The target was a GIY-YIG domain-containing protein from Alphaproteobacteria, shown here as a sequence that may be one domain of it: MHQPSFVDIMTNKPRGTLYIGVTAELARRVSEHRLLQGRSFTARYNLDRLVWYEPHHAIELAIQRETSLKRYGRAWKIELIEKDNPDWNDLFENIL
The starting design was a nanobody, numbered, like the target, sequentially along the chain as shown: EVQLVESGGGLVQAGGSLRLSCVASGITISGRFMAWYRQPPGNERDWVATIGRIKPKYADSVKGRFTVSRDNAKNTLYLQMNSLEPEDTATYYCWDGRERIWGQGTLVTVSS

Predicted structure:
């Protein structure tokens, strides 16, 4: 049985630096970014706040969605986040 | 051993309502990241709703009609489905995000 995949957006602060990613294990991915000190972009820029996610039933669909979202202008990405999360709350507790 | 068992599916007329149950054993569901998915006949499994410690999220196709909730005393996750449409016909599955396990599913058939 295949497991769900997720497209997610991480940030360092409200309307800060946005990082779009795909994962099959959202809680683990977010935990790793919050704890890692290293050379990854998310660790280097303290991108440890999960502000948006979208489940997909297959990794291929999540990758297609991720690719599409990366082409959005910054303003549209912010609008997407604020539609469901206007206060830019860290959603990590919601996925534990 | 962790298990999820769905129930409450059946045949219902368009416009009707059903409440699905997912009884969990081997885990405590309080505050836990869980979801409902559905698989229409001949199609891939689609996300329906997610619940965790804060407000639930819903797929656009069910927003306003479906409500996910839980009863911690009964260790049971619910999906209240209102204003059902033939397009909601599917096998509905409960999913636990921590153990990453599926239930066996319960069939919902919505007739016109």
């Amino acid at each position: 049985m295949h497991q769900p995949s997720f497209v997610d957006i991480m940030t360092n602060k409200p309307r800060g630096t946005l990082y779009i990613g795909v994962t099959a294990e959202l809680a683990r991915r977010v935990s790793e970014h919050r704890l890692l000190q290293g050379r990854s972009f998310t660790a280097r820029y303290n991108l440890d706040r999960l502000v948006w996610y979208e489940p997909h039933h297959a990794i291929e669909l999540a990758i297609q969605r991720e690719t599409s979202l990366k082409r959005y202008g910054r303003a549209w990405k912010i609008e997407l986040i604020e539609k469901d999360n206007p206060d830019w709350n860290d959603l990590f507790e919601n996925i534990l | 051993e962790v298990q999820l068992v769905e129930s409450g599916g059946g045949l219902v007329q368009a416009g009707g309502s059903l409440r699905l149950s997912c009884v969990a054993s081997g885990i405590t569901i309080s505050g836990r990241f869980m979801a409902w998915y559905r698989q229409p006949p001949g199609n891939e499994r689609d996300w329906v709703a997610t619940i965790g410690r804060i407000k639930p999220k819903y797929a656009d196709s069910v927003k306003g009609r479906f409500t996910v909730s839980r009863d911690n005393a009964k260790n049971t996750l619910y999906l209240q489905m209102n204003s059902l449409e033939p397009e909601d016909t599917a096998t509905y599955y409960c999913w636990d995000g921590r153990e990453r396990i599926w239930g066996q599913g319960t069939l919902v058939t919505v007739s016109s």
All structures and binding outcomes described below were estimated computationally from predicted interfaces; none has been measured.

T50Y/K57N/W95I, with two mutations in CDR2 and one in CDR3, came out behind the starting design in the prediction. In the starting design, W95 hydrogen-bonded to target Q3 and lay against target P4 and F6, K57 hydrogen-bonded to the backbone of target Y53, and T50 only grazed target Y53 and P55. The variant was not placed reliably on the target, so its new contacts cannot be described. One likely factor is that isoleucine, being purely hydrocarbon, could not replace the tryptophan's hydrogen bond to Q3. The three mutations were not separated, and the starting design was kept.

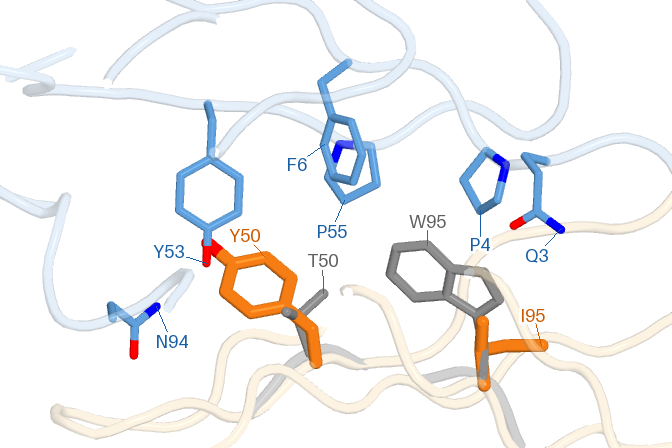
T50Y and W95I, with the variant laid onto the earlier design's pose: old side chains gray, new ones orange, and target residues Q3, P4, F6, Y53, P55 and N94 blue. In every panel, a dashed line is a polar contact in that particular model; a bond that most other predictions lack is treated as absent in the text.

F33W/W95V, pairing a CDR1 mutation with one in CDR3, underperformed the starting design in silico. F33 had rested against target F6 and I95 while its backbone hydrogen-bonded to the backbone of target L96. W95 held the contacts with Q3, P4 and F6 already described. Again the model gave no dependable placement. Valine is much smaller than tryptophan, so it probably offered less surface to P4 and F6, but the share owed to F33W is unknown. The starting design remained the best design so far.

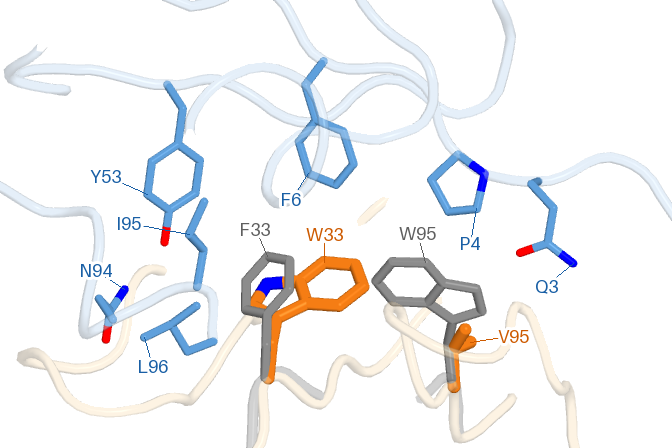
F33W and W95V, laid onto the earlier design's pose, with target residues Q3, P4, F6, Y53, N94, I95 and L96.

R32E/K55M/I101L, with one mutation in each CDR, came out ahead of the starting design in the prediction. The clearest change was in CDR2: K55 had merely brushed target D84 and N94, whereas M55 settled against target L91 and its backbone hydrogen-bonded to N94. Residue 32 only skimmed target L96 before and after, and residue 101 had no lasting contact with the target in either form. A plausible inference is that uncharged, greasy methionine suits L91 better than lysine does, although the mutations were not tested apart. This variant became the best design so far.

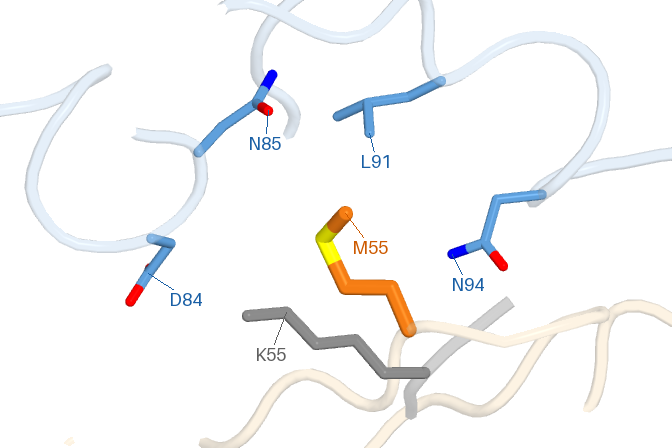
K55M beside target residues D84, N85, L91 and N94.

G31L/F33L/K57Y, with two mutations in CDR1 and one in CDR2, was predicted to be strongly deleterious. In the best design so far, F33 lay against target F6, Y53 and I95 and kept its backbone pairing with L96. K57 hydrogen-bonded to the backbone of Y53 and formed a salt bridge with target D84, while G31 made only slight contact with L96. No trustworthy pose was obtained for the variant. Uncharged tyrosine could not have replaced the lysine's salt bridge, which may be part of the loss, but the leucines may have contributed as well. The variant was dropped.

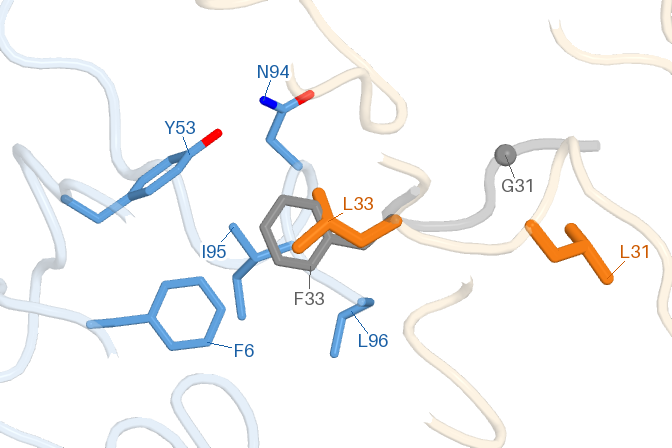
G31L and F33L, laid onto the earlier design's pose, near target residues F6, Y53, N94, I95 and L96.

G31T/R53S/R100N, with one mutation in each CDR, fell far behind the best design so far in the prediction. R53, in CDR2, had formed a salt bridge with target E93, and its backbone hydrogen-bonded to N94. R100, in CDR3, had lain against Q3, with its backbone hydrogen-bonded to that residue and its side chain to the backbone of target A24. G31 sat at the margin, near L96. The variant's own contacts could not be modelled with confidence. Serine carries no charge, so the salt bridge to E93 would have been lost, a reasonable though unisolated explanation. The earlier design was retained.

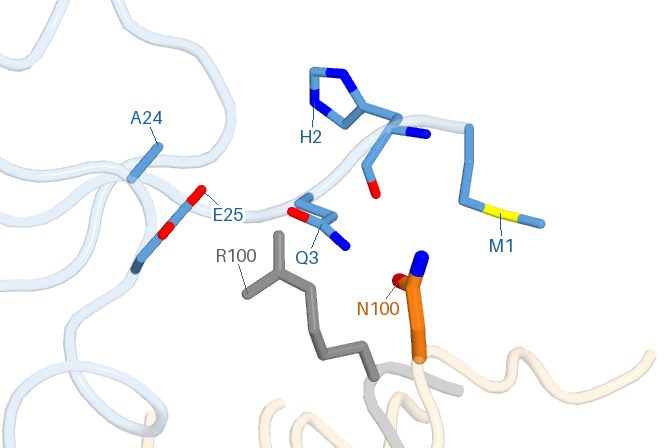
R100N in its surroundings of target residues M1, H2, Q3, A24 and E25.

F33Y/T50L, joining a CDR1 mutation to one in CDR2, was predicted to be deleterious, by a plain rather than a large margin. F33 had occupied the greasy spot by target F6, Y53 and I95, with its backbone bonded to L96, and T50 had hydrogen-bonded to target Y53. The prediction did not settle on a binding pose for the pair. Leucine has no hydroxyl, so the bond from position 50 to Y53 could not have survived; whether that or the tyrosine mattered more was not resolved. The best design so far did not change.

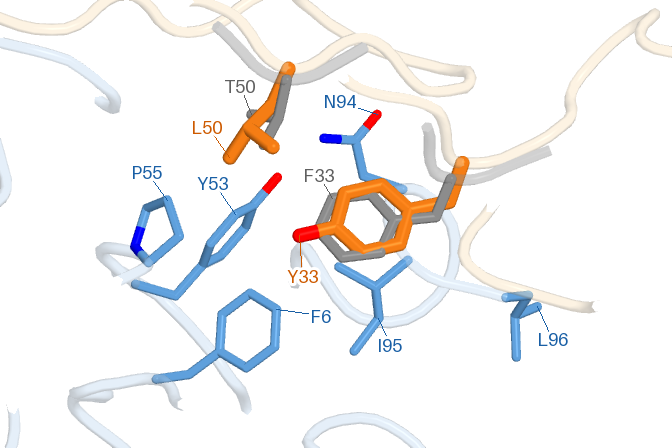
F33Y and T50L, with target residues F6, Y53, P55, N94, I95 and L96.

I54F, a single mutation in CDR2, outperformed the best design so far in silico by a large margin. I54 had contributed a backbone hydrogen bond to target N94. F54 kept that bond and also spread across target L91, E93 and N94, while the neighboring binder residue R53 gained a backbone-to-backbone hydrogen bond with N94. Because nothing else was mutated, the predicted gain belongs to this substitution. The larger aromatic side chain probably helped by covering more of the target surface around L91. F54 was carried forward in the new best design.

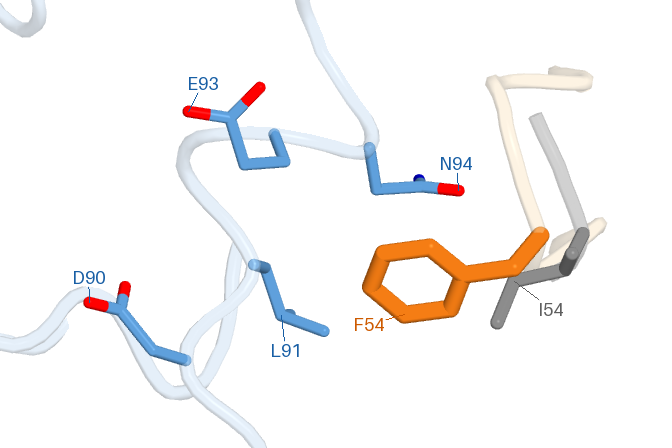
I54F, with target residues D90, L91, E93 and N94.

F54I/M55P/R100F, with two mutations in CDR2 and one in CDR3, underperformed the best design so far by a wide margin in silico. The first mutation restored the starting residue at position 54. Before the change, F54 covered L91, E93 and N94, M55 touched L91, and both hydrogen-bonded to N94 through their backbones. R100 formed a salt bridge with target E25 and contacted Q3. The variant yielded no pose firm enough to interpret. Isoleucine is smaller than phenylalanine and may have left part of the L91 surface uncovered, but three simultaneous mutations leave the cause open. The variant was set aside.

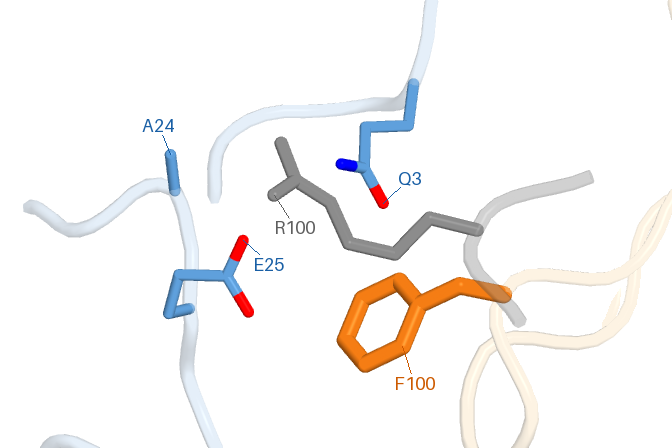
R100F, with target residues Q3, A24 and E25.

R100F, this time a single CDR3 mutation, was predicted to be strongly deleterious relative to the best design so far. R100 had a salt bridge with target E25, lay against Q3 and hydrogen-bonded to Q3 through its backbone. The phenylalanine version had no reliably predicted placement. With the mutation isolated, the predicted loss can be assigned to position 100. The likeliest reason is charge: phenylalanine has none with which to answer the negative E25. Arginine therefore stayed in the best design so far.

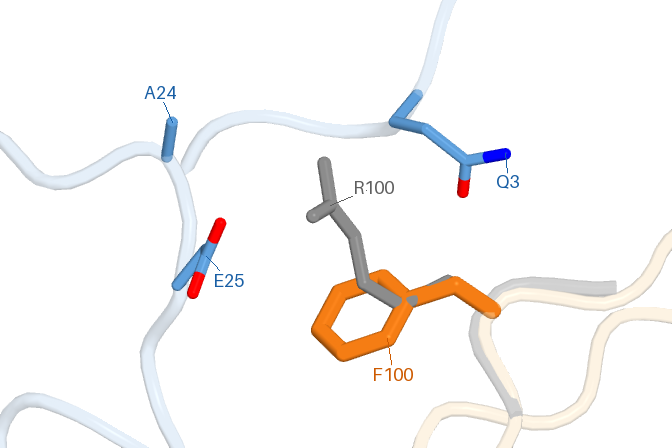
R100F alone, laid onto the earlier design's pose, by target residues Q3, A24 and E25.

K57R, a single CDR2 mutation that preserved the positive charge, came out far behind the best design so far in the prediction. K57 had hydrogen-bonded to the backbone of target Y53 and lain against that residue. R57 was modelled with both interactions intact and with an added salt bridge to target D84. The listed contacts therefore do not explain the result; if anything, they point the other way. Lysine was kept at position 57.

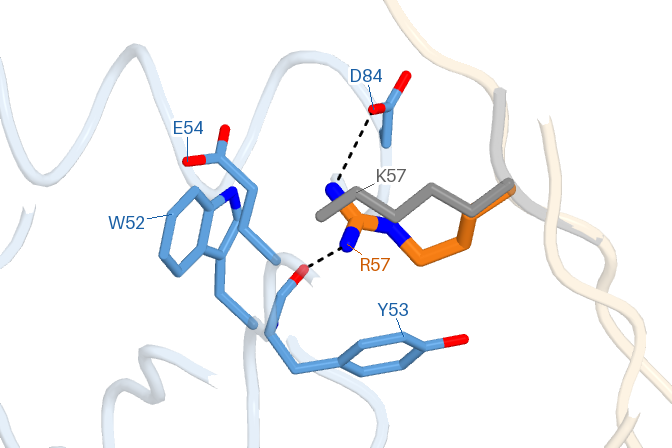
K57R among target residues W52, Y53, E54 and D84.

R98W, a single mutation in CDR3, was predicted to be strongly deleterious. R98 had no lasting contact with the target, whereas W98 reached target A27 and L96, and the binder's R53 also came to rest against L96. These added contacts did not bring a better predicted outcome, and nothing in the contact list shows why. The best design so far kept R98.

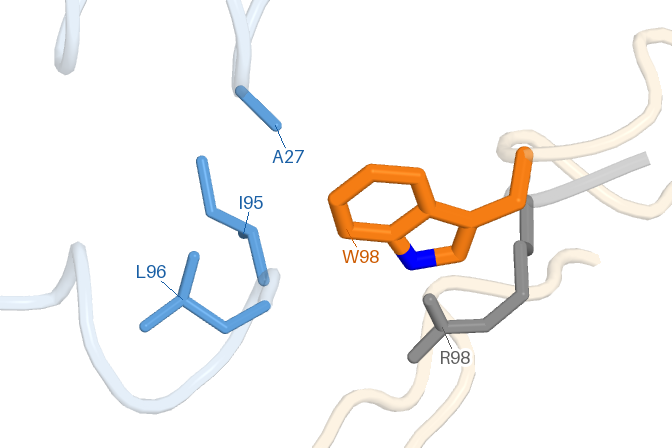
R98W, with target residues A27, I95 and L96.

F33W/F54Y, exchanging one aromatic residue for another in CDR1 and in CDR2, fell far behind the best design so far in silico. F33 had nestled among target F6, L26, Y53 and I95, while F54 lay over L91, E93 and N94 and hydrogen-bonded to N94 through its backbone. The new arrangement could not be modelled with confidence. Tryptophan's extra bulk may have been hard to accommodate at position 33, though F54Y could equally have been responsible. Both phenylalanines were retained.

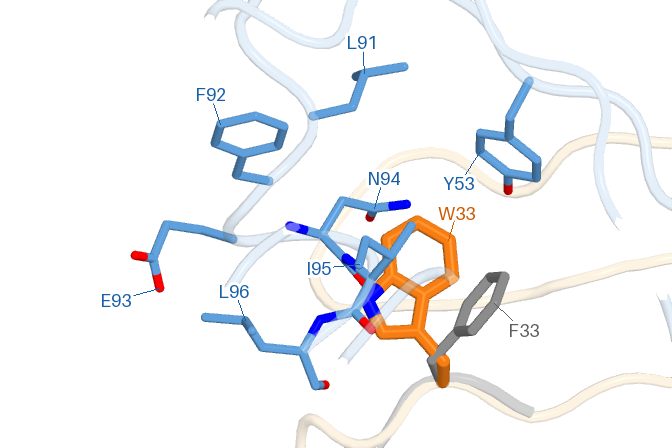
F33W, laid onto the earlier design's pose, with target residues Y53, L91, F92, E93, N94, I95 and L96.

G52F/R53I/F54V, three consecutive mutations in CDR2, was predicted to be strongly deleterious. G52 had only a glancing contact with target N94. R53 had hydrogen-bonded through its side chain to the backbone of E93 and through its backbone to N94, and F54 had covered L91, E93 and N94. No convincing pose emerged for the altered loop. Isoleucine has no polar side-chain group, so it could not have kept the arginine's bond to E93; this is one possible contributor among three. The variant was not carried forward.

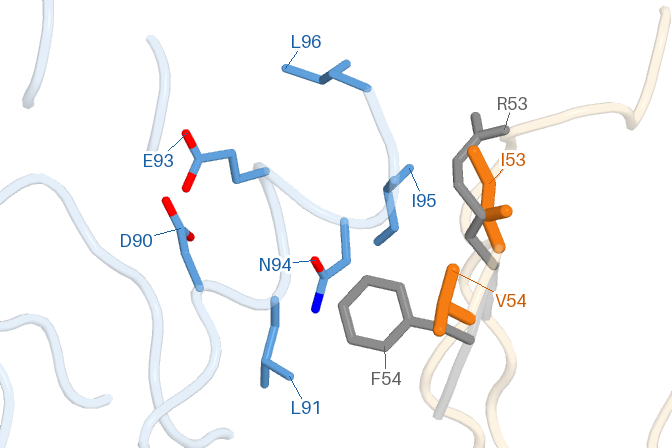
R53I and F54V, with target residues D90, L91, E93, N94, I95 and L96.

R53P/R100K, with one mutation in CDR2 and one in CDR3, underperformed the best design so far by a large margin in silico. R53 had the E93 and N94 hydrogen bonds just described, and R100 had its salt bridge with E25 and its contacts with Q3. The variant's placement was too uncertain to show what replaced them. Proline restricts the backbone, so R53P may have disturbed the bonds to N94. Lysine retains a positive charge, but this pairing cannot show whether R100K was tolerated. Both arginines stayed.

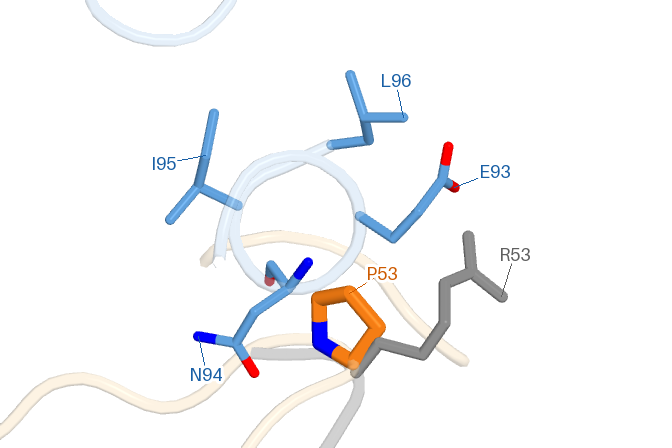
R53P, laid onto the earlier design's pose, near target residues E93, N94, I95 and L96.

E32K/G97A, with one mutation in CDR1 and one in CDR3, was predicted to be beneficial by a plain margin. Residue 32 made only faint contact with target L96 both as glutamate and as lysine, and residue 97 had no stable contact with the target in either form. The contacts thus give no account of the gain. Nor does charge at position 32 offer a simple one, since the earlier favorable variant carried R32E, the opposite change in charge. The two mutations were carried forward together as part of the new best design.

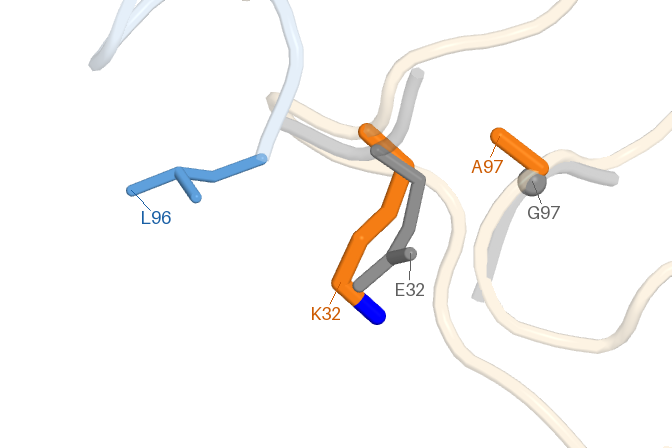
E32K and G97A, with target residue L96.

M55F/K57W, two mutations in CDR2, came out far behind the best design so far in the prediction. M55 had rested on target L91 with a backbone hydrogen bond to N94, and K57 had lain against Y53 while hydrogen-bonding to its backbone. The model did not place the variant with confidence. Replacing a slender, charged lysine with a bulky, uncharged tryptophan may have upset the contact with Y53, but the part played by M55F is unresolved. M55 and K57 were kept.

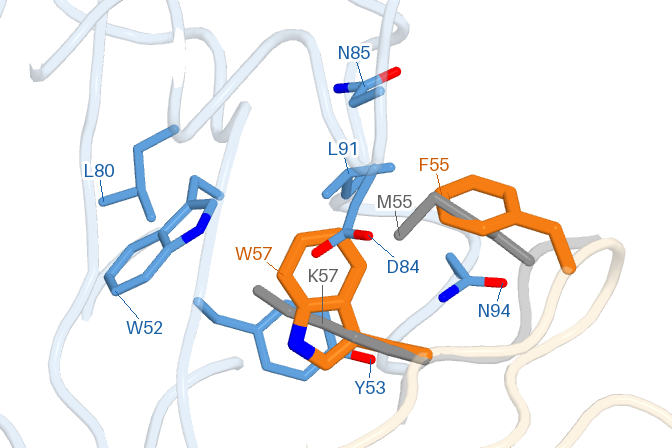
M55F and K57W, laid onto the earlier design's pose, with target residues W52, Y53, L80, D84, N85, L91 and N94.

F33W/G52R/W95L, with one mutation in each CDR, was predicted to be strongly deleterious against the best design so far. F33 had lain against F6, Y53 and I95 with its backbone paired to L96, W95 had hydrogen-bonded to Q3 and covered P4 and F6, and G52 had only lightly touched N94. No dependable pose was found for the variant. Putting a large arginine in place of glycine may have crowded the loop near N94, although the other two mutations could also account for the loss. The previous design stood.

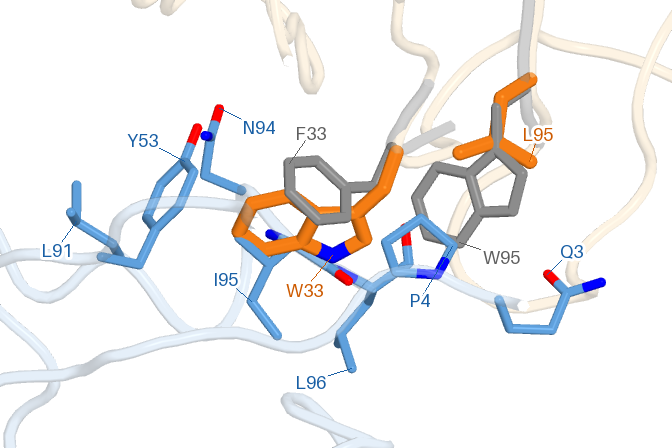
F33W and W95L, laid onto the earlier design's pose, with target residues Q3, P4, Y53, L91, N94, I95 and L96.

The best design overall was therefore the E32K/G97A variant, which differed from the starting design by R32K, I54F, K55M, G97A and I101L and was predicted to be far better than it. Its sequence was: EVQLVESGGGLVQAGGSLRLSCVASGITISGKFMAWYRQPPGNERDWVATIGRFMPKYADSVKGRFTVSRDNAKNTLYLQMNSLEPEDTATYYCWDARERLWGQGTLVTVSS

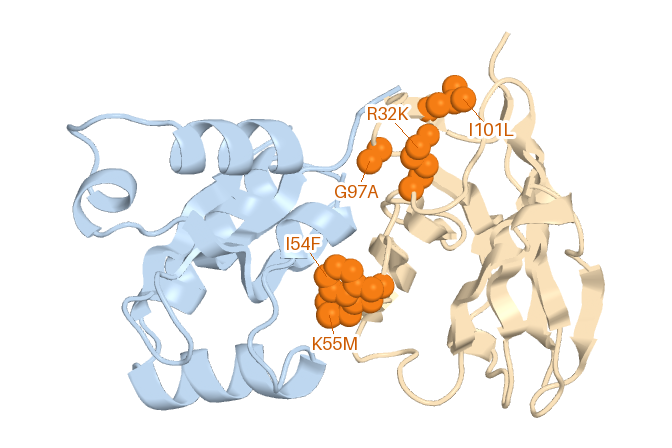
The whole final complex, with the target in pale blue, the binder in pale orange, and the side chains that differ from the start as orange spheres.

Taken together, the predictions favor a binder that covers three neighboring parts of this target: the N-terminal stretch from M1 to F6, the strand around Y53 to H57, and the C-terminal stretch from L91 to L96. In CDR2, they favor a large aromatic residue at position 54, where phenylalanine covers L91, E93 and N94; the gain from I54F alone is the clearest positive lesson. Methionine at 55 fits beside L91, but its benefit was seen only in combination. Arginine at 53 faces E93 and bonds to N94, and every variant that replaced it fell behind, always alongside other mutations.

Lysine at 57 is favored for its contact with Y53. Even arginine was predicted to be much worse there, so positive charge alone is not enough. In CDR3, arginine at 100 should be kept opposite E25, since phenylalanine alone brought a large predicted loss. Tryptophan at 95 is favored for its hydrogen bond to Q3 and its cover of P4 and F6; the smaller aliphatic residues appeared only in combinations that fell behind.

Phenylalanine at 33 suits the greasy surface formed by F6, Y53 and I95, and variants with tryptophan, tyrosine or leucine there all did worse, though never in isolation. Threonine at 50 and glycine at 31 and 52 are also best left alone, with the same reservation. Outside the CDRs, the final model keeps framework contacts worth preserving: W102 with M1, H2 and P4, Y37 with P4 and H57, E44 and R45 with H57, W47 with P55, and salt bridges from D60 to K83 and from K63 to D84.

The predictions advise against adding bulk merely to gain contacts, as R98W showed, and against proline at 53 or 55, though those two cases were not isolated. Positions 32, 97 and 101 accepted changes in favorable combinations, but their contacts do not reveal why.